# Mutational analysis of a minibinder against a serine/threonine protein phosphatase

The target is a serine/threonine protein phosphatase.

Target sequence: MQEAKNTARSLVRLGYDGLVYKTFRGHMAKERFEHEVRVLNYLQKQGCTFVPRVVETIPEDLFLVTTNCGKRVERLTEDKLRQIYAELEQYGVRHEDPYTRNVTYDLKLGRFCLIDFEFATILEQPDIGPPPPPPDPADQGPRGW

Starting minibinder: QPPPPSKDPILQALRARQAEAAARGEYNRAYDPDDPAEINELFAKVFLRRGLLTREEYDAIIAYLYQ

Predicted complex (target, then binder):
Amino acid sequence: MQEAKNTARSLVRLGYDGLVYKTFRGHMAKERFEHEVRVLNYLQKQGCTFVPRVVETIPEDLFLVTTNCGKRVERLTEDKLRQIYAELEQYGVRHEDPYTRNVTYDLKLGRFCLIDFEFATILEQPDIGPPPPPPDPADQGPRGW
Amino acid sequence: QPPPPSKDPILQALRARQAEAAARGEYNRAYDPDDPAEINELFAKVFLRRGLLTREEYDAIIAYLYQ
């Protein structure tokens, strides 16, 4: 299993309890934390099962604990990537960072899942949330739209 | 500047358990000396709250980070 990635924007660790432990740092960290919680709660209300479920938040520390959606996938076809992100849109959310790096496979659910919703758009409320950053030149893989 | 690795037996045991769990893909870490002190403190506080660290492990981490 690949180790959780640490970045200047957020830090992610796995716990023995099988949960994902994430803290938000850097540019617009509070807004990104609040928005990821908002989007995940919205998706849970809409019945979306292939995204993390919020287990706990500690807002004073910008800290989010979620269920684990499995290991990140190494490679997907462009068609599969588009399919997964389009399925998310049926639940009213556009991901806004539609790359393979945000796709996992959950063995218990038996399907691909999506993570990392800090820049996602809730389609009925498109003006809420931080603006996405400019594209990173290192993001050279296929895009899901 | 990152502090040197701890010689505290509690932290050495914790690091060994973390490395063993990481090899199995089951546990990442509550403490990593390569990370900034405030990051390690945040994760240690949350892991203590969630029962993933003992109080003794938490106290040893804090003493190391802010010695």
């Amino acid at each position: 299993m690949q180790e959780a990635k640490n970045t200047a924007r957020s830090l992610v660790r796995l716990g023995y309890d099988g949960l994902v432990y994430k803290t938000f740092r850097g540019h617009m960290a509070k807004e990104r934390f609040e928005h990821e919680v908002r989007v995940l709660n919205y998706l849970q209300k809409q019945g979306c099962t292939f995204v993390p479920r919020v287990v706990e938040t500690i807002p004073e520390d910008l800290f989010l604990v979620t269920t684990n959606c499995g290991k990140r996938v190494e490679r997907l076809t462009e068609d599969k990537l588009r399919q997964i992100y389009a399925e998310l849109e049926q639940y009213g959310v556009r991901h806004e960072d539609p790359y393979t790096r945000n796709v996992t496979y959950d063995l218990k659910l038996g399907r691909f899942c999506l993570i990392d919703f800090e820049f996602a758009t809730i389609l009925e409320q498109p003006d809420i949330g931080p603006p996405p950053p400019p594209p990173d030149p290192a993001d050279q893989g296929p895009r899901g739209w | 500047q990152p502090p040197p690795p701890s010689k505290d037996p509690i932290l050495q045991a914790l690091r060994a358990r973390q490395a063993e769990a990481a090899a199995r893909g089951e546990y990442n870490r509550a403490y990593d000396p390569d990370d900034p002190a405030e990051i390690n403190e945040l994760f240690a506080k949350v892991f203590l709250r969630r029962g993933l660290l003992t109080r003794e492990e938490y106290d040893a981490i804090i003493a190391y980070l802010y010695q």

Every structure and outcome described here comes from computational prediction, and binding has not been measured.

## 1. K45L/R50N

In the binder's second helix, Lys45 forms a salt bridge with target Asp61, while Arg50 pairs with target Asp17 and Glu56 and hydrogen-bonds to Tyr21. With K45L/R50N, the design ranks far worse than the starting sequence, which remains the current lead. No reliable binding mode emerges, plausibly because two positive charges facing acidic residues disappear together.

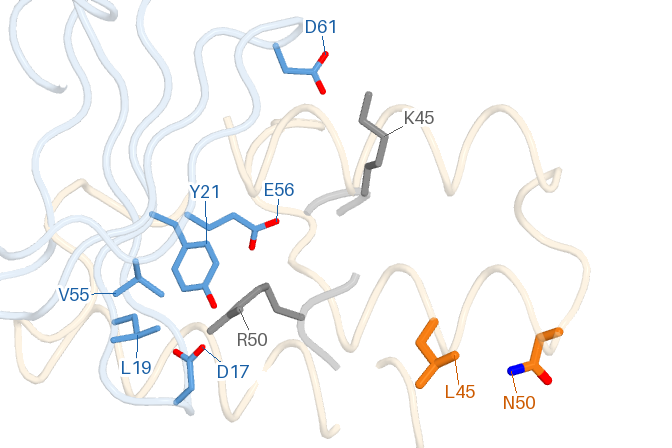
K45L/R50N overlaid on the starting pose near target Asp17, Tyr21, Glu56 and Asp61, with old side chains gray, new ones orange and target residues blue. In every panel, a dashed line is a polar contact in that particular model; the text follows the consensus of the predictions, so the two can differ.

## 2. N28I

N28I replaces a binder loop asparagine that only grazes target Leu14. The design ranks better and becomes the current lead. Ile28 lies against target Leu14, Gly15 and Tyr16, and this nonpolar contact appears to outweigh losses elsewhere, including the backbone hydrogen bond from binder Ala30 to target Arg13.

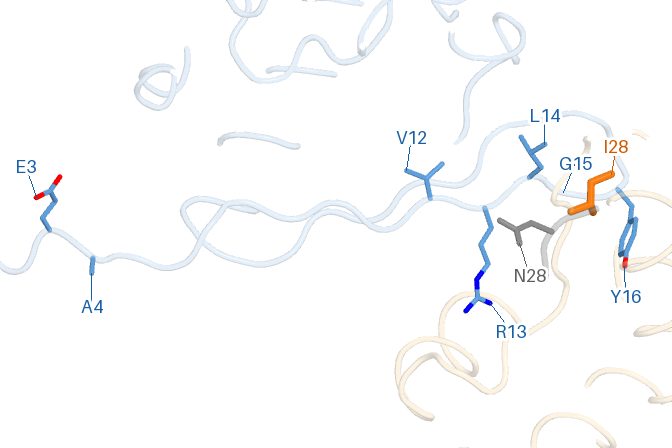
N28I beside target Leu14, Gly15 and Tyr16.

## 3. D35E

Binder Asp35 makes a salt bridge from its loop to target Arg13, and D35E lengthens it by one methylene. The result ranks far worse than the current lead and cannot be placed confidently on the target. Since the charge is preserved, the difficulty in this sequence may be geometric.

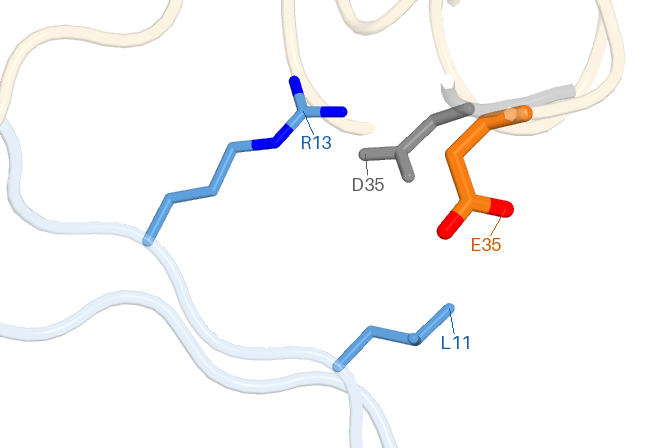
D35E overlaid on the lead's pose near target Leu11 and Arg13.

## 4. R17V

In the binder's first helix, Arg17 rests against target Tyr16. Mutation R17V ranks far worse, leaving the complex poorly defined. A short, branched valine probably cannot cover the aromatic ring as arginine does, and it is less suited to a helix.

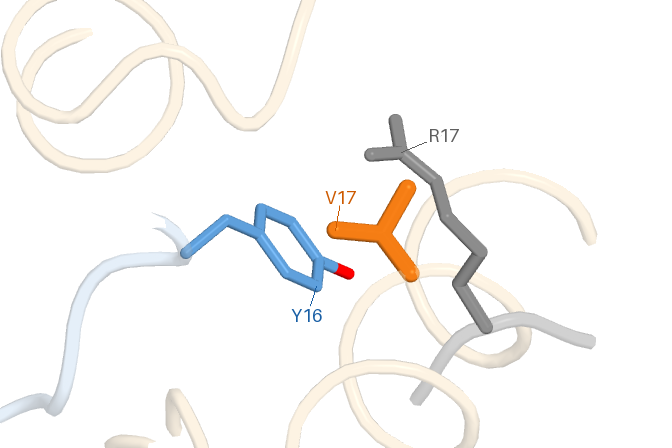
R17V overlaid on the lead's pose beside target Tyr16.

## 5. F47H/R50E

F47H/R50E alters two binder residues that touch target Tyr21, of which Arg50 also pairs with target Asp17 and Glu56. This design ranks far worse and has no dependable pose. Glutamate would face two like charges and histidine offers less hydrophobic surface, so either could be responsible.

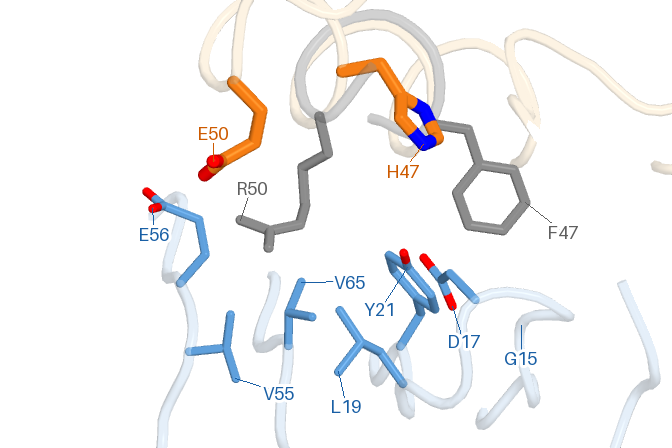
F47H/R50E with target Asp17, Tyr21 and Glu56.

## 6. R24S/F43E

Binder Arg24 has no persistent target contact, whereas Phe43 sits among target Leu11, Arg13, Tyr21, Thr23 and Phe63. Mutating both, as R24S/F43E, gives a design that ranks far worse. Its placement is uncertain, most likely because a carboxylate replaces a ring on a largely nonpolar surface, although R24S may contribute.

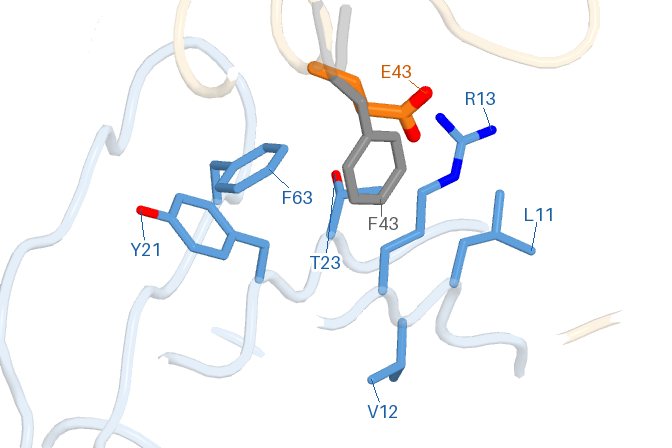
F43E overlaid on the lead's pose among target Leu11, Arg13, Tyr21, Thr23 and Phe63.

## 7. G25P

G25P puts proline in place of a binder loop glycine that brushes target Lys71. Against the current lead, it ranks far worse. Pro25 skims target Met1, and binder Glu26 and Leu52 gain contacts with target Met1 and Tyr16, respectively. These contacts do not explain the decline; the loop may need a conformation that proline cannot adopt.

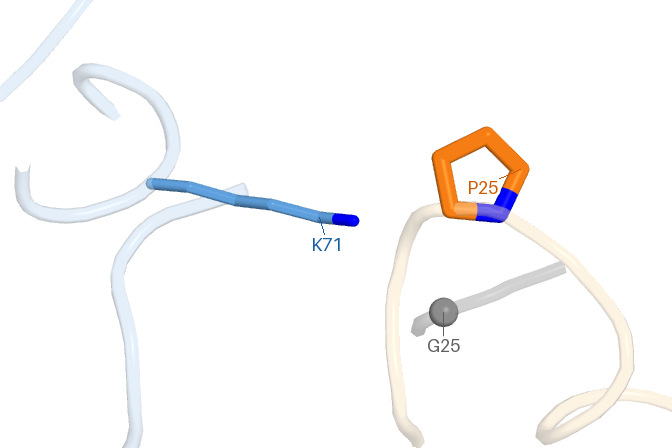
G25P shown with target Lys71.

## 8. I28D/L42R

Binder Ile28 covers target Leu14, Gly15 and Tyr16, and Leu42 meets target Thr23, Asp61 and Phe63. I28D/L42R makes both positions charged and ranks far worse. No convincing complex is predicted, suggesting that the lost hydrophobic contact matters more than any pairing the arginine might find with target Asp61.

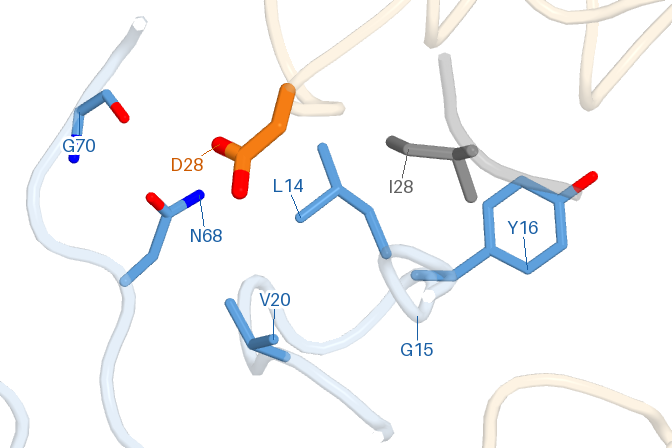
I28D overlaid on the lead's pose near target Leu14, Gly15 and Tyr16.

## 9. Q18E/D35E

Q18E/D35E changes binder Gln18, which lightly touches target Tyr16 from the first helix, and Asp35, the partner of target Arg13. The design ranks far better and becomes the current lead, with N28I retained. The backbone of Glu18 hydrogen-bonds to target Tyr16, while Glu35 lies against target Leu11 and forms a salt bridge with Arg25. Binder Ala30 recovers its backbone bond to target Arg13, Phe47 reaches that same arginine, and Phe43 adds target Lys22.

Because D35E alone ranks far worse, Q18E makes the difference when Glu35 is present. It may settle the binder so that the longer acid can reach its new partner, but its effect without D35E is untested.

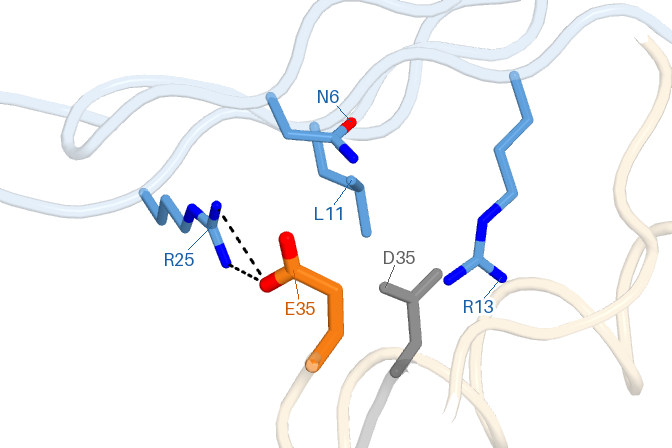
D35E with target Asn6, Leu11, Arg13 and Arg25.

## 10. I39M/N40Q

In the binder's second helix, Ile39 contacts target Leu11 and Thr23, and Asn40 hydrogen-bonds to target Arg13. Lengthening both through I39M/N40Q yields a design that ranks far worse than the current lead. Gln40 keeps the hydrogen bond, but Met39 retains only target Leu11, and binder Arg17, Phe43 and Phe47 lose contacts. The more flexible side chains may loosen the fit, despite a salt bridge gained between binder Lys45 and target Asp61.

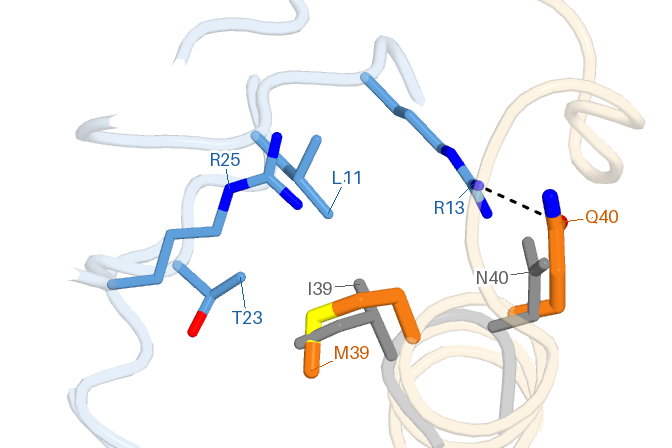
I39M/N40Q near target Leu11, Arg13, Thr23 and Arg25.

## 11. R17L

Binder Arg17 now both lies against target Tyr16 and makes a backbone hydrogen bond to it. With R17L, the design ranks far worse and lacks a credible pose. Leucine suits helices, so the shared result with valine points more toward a need for arginine's reach or charge.

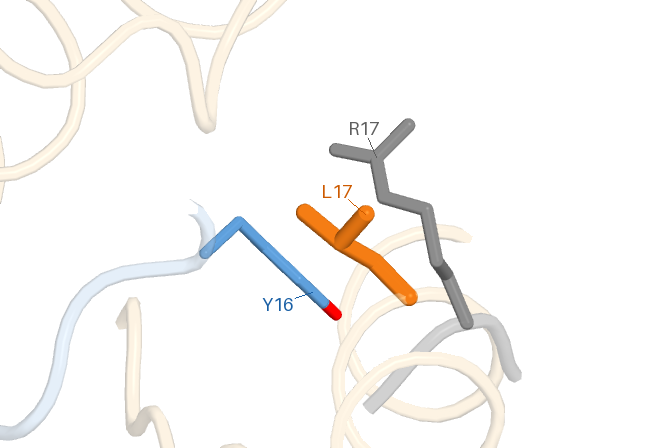
R17L overlaid on the lead's pose beside target Tyr16.

## 12. Y27R/F47W

Y27R/F47W replaces binder Tyr27, a loop residue in marginal contact with target Leu14, and Phe47, which rests on target Arg13 and Tyr21. The pair ranks far worse, with no well-defined binding mode. Tryptophan may be too bulky here, or the added arginine may disturb the loop.

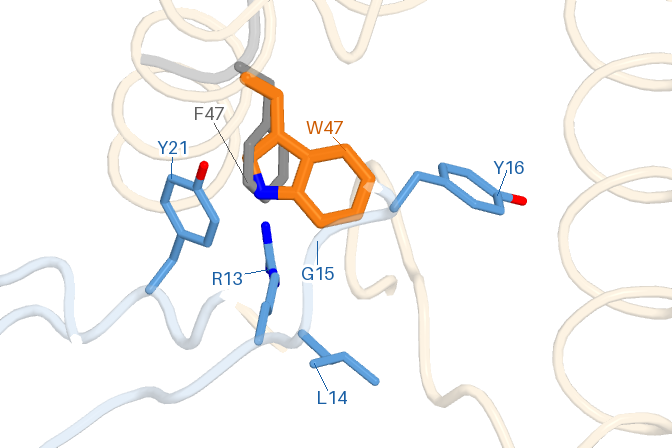
F47W overlaid on the lead's pose near target Arg13 and Tyr21.

## 13. L42M/F47Y

Binder Leu42 touches target Asp61 and Phe63, while Phe47 touches target Arg13 and Tyr21. The combination L42M/F47Y ranks far worse. Met42 contacts target Thr23 and Phe63, Tyr47 keeps only target Tyr21, and binder Ala30 loses its backbone bond to target Arg13. A poorer fit around that arginine is a possible cause, though it cannot be assigned to either mutation.

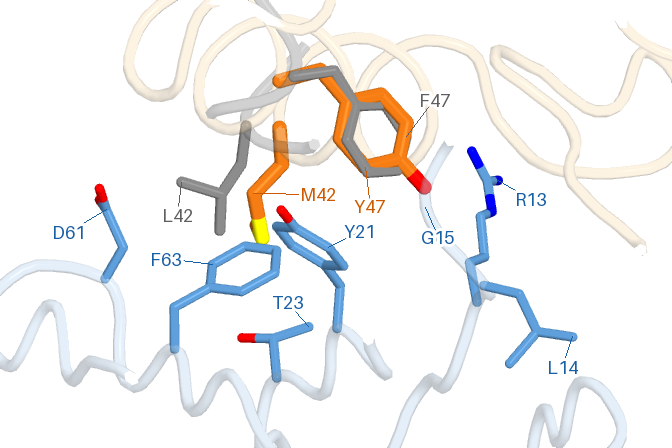
L42M/F47Y among target Arg13, Tyr21, Thr23, Asp61 and Phe63.

## 14. I28L/R29L

In the binder loop, Ile28 sits against target Leu14 and Tyr16, and Arg29 just reaches target Arg13 and Leu14. I28L/R29L ranks worse than the current lead. Leu28 keeps both contacts and adds target Gly15, while Leu29 stays peripheral, so the contacts offer no clear explanation.

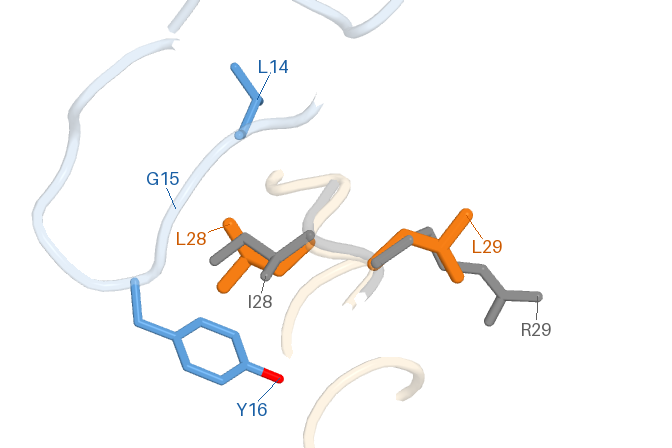
I28L/R29L beside target Leu14, Gly15 and Tyr16.

## 15. E18I/N40Q

E18I/N40Q changes binder Glu18, whose backbone bonds to target Tyr16, and Asn40, which bonds to target Arg13. This design ranks far worse, and its position on the target is unresolved. Losing Glu18 may undo the benefit seen in design 9, but N40Q also appears in design 10 and could share responsibility.

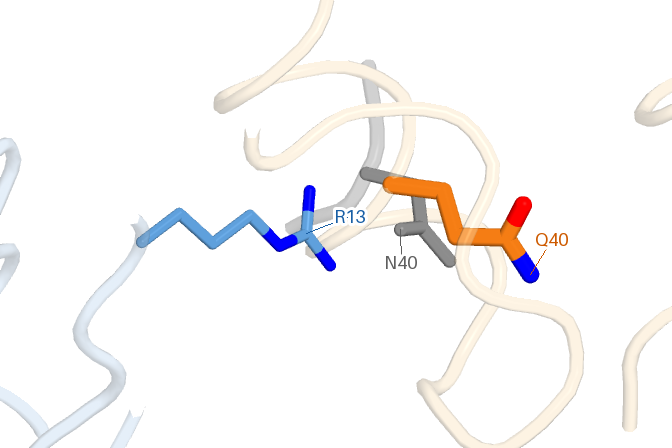
N40Q overlaid on the lead's pose beside target Arg13.

## 16. V46F/L52Q

Binder Val46 contacts target Tyr21 and Phe63 from the second helix, and Leu52, in the following loop, contacts target Asp17 and Tyr21. After V46F/L52Q, the design ranks far worse. Phe46 meets target Ile58, Asp61 and Phe63, and Gln52 hydrogen-bonds to the backbone of target Tyr16 and Asp17. Both leave target Tyr21, suggesting that the new interactions do not compensate for uncovering its ring.

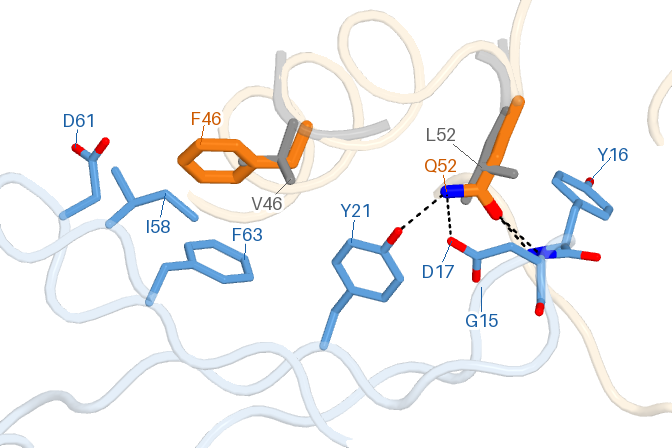
V46F/L52Q with target Tyr16, Asp17, Tyr21, Ile58 and Phe63.

## 17. I28T/E35W

I28T/E35W replaces binder Ile28, which lies on target Leu14 and Tyr16, and Glu35, which touches target Leu11 and pairs with Arg25. It ranks far worse than the current lead. Thr28 keeps its neighbors and hydrogen-bonds to the backbone of target Leu14, while Trp35 rests on target Leu11 and Arg13. The lost salt bridge and the less hydrophobic residue at binder position 28 are both plausible costs.

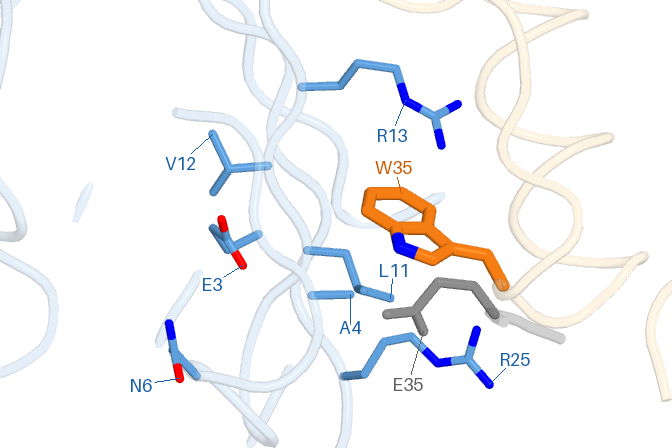
E35W near target Leu11, Arg13 and Arg25.

## 18. E18L/R49E

Binder Glu18 bonds through its backbone to target Tyr16, and Arg49, in the second helix, forms a salt bridge with target Glu56. The E18L/R49E design ranks far worse and gives no trustworthy complex. Reversing the charge probably creates repulsion with target Glu56, and removing Glu18 may compound it.

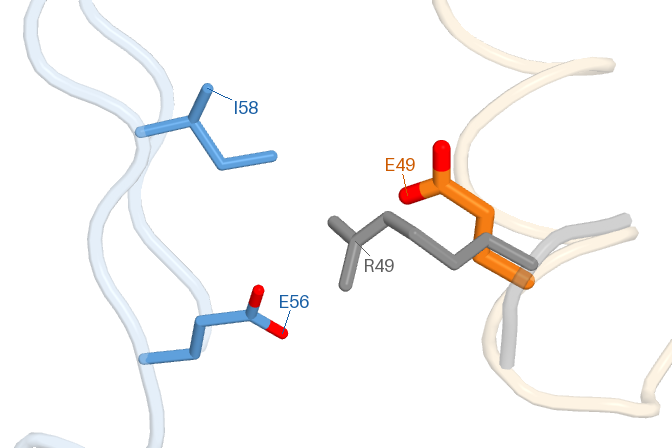
R49E overlaid on the lead's pose near target Glu56 and Ile58.

## 19. I39S/R49L

I39S/R49L mutates binder Ile39, a neighbor of target Leu11 and Thr23, and Arg49, the partner of target Glu56. The result ranks far worse. Ser39 hydrogen-bonds to target Arg13, and Leu49 touches target Glu56 without a charge pair. The binder shifts, and its Ile28 loses target Leu14 and Tyr16, which suggests that one or both original residues help hold it in register.

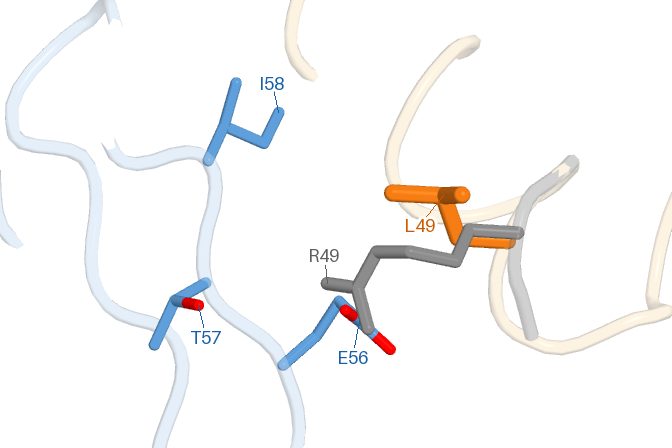
R49L near target Glu56, Thr57 and Ile58, with the earlier binder overlaid on the new pose.

## What the predictions favor

The best design overall is design 9, which carries Q18E/N28I/D35E, ranks far better than the starting minibinder and has a confidently predicted interface.

Final sequence: QPPPPSKDPILQALRAREAEAAARGEYIRAYDPDEPAEINELFAKVFLRRGLLTREEYDAIIAYLYQ

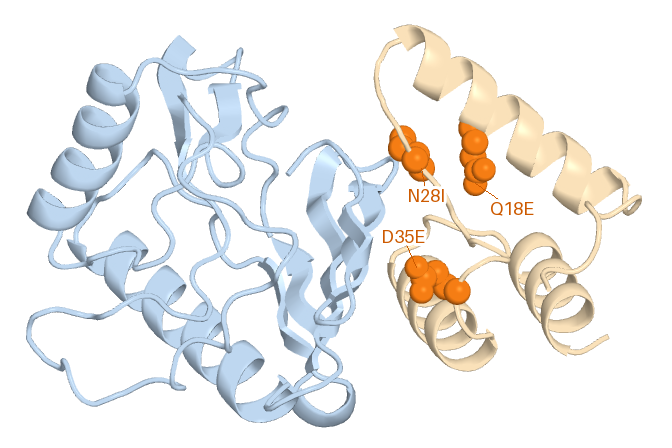
The whole final complex, with the target pale blue, the binder pale orange and the Q18E/N28I/D35E side chains as orange spheres.

The predictions favor a closely fitted hydrophobic face on the binder's second helix. Phe43 is its center, and with Ile39, Leu42, Val46, Phe47 and the loop residue Leu52 it covers the target strands bearing Leu11, Tyr21, Thr23 and Phe63. Complementary polar groups border this face: binder Arg49 and Arg50 meet the acidic patch of target Asp17 and Glu56, while binder Asn40 and the Ala30 backbone hydrogen-bond to target Arg13.

Around target Leu14 and Tyr16, the favored binder has a nonpolar isoleucine at position 28 and a long, positively charged arginine at 17. Glutamate at binder position 35, paired with target Arg25, is favored only alongside Glu18 among the designs examined.

The predictions disfavor charged, more polar or bulkier residues on the hydrophobic face, loss of positive charge at binder positions 49 and 50, valine or leucine at 17, and proline at 25. Much of this evidence comes from paired mutations, so it defines the preferences of each patch more firmly than those of any single residue.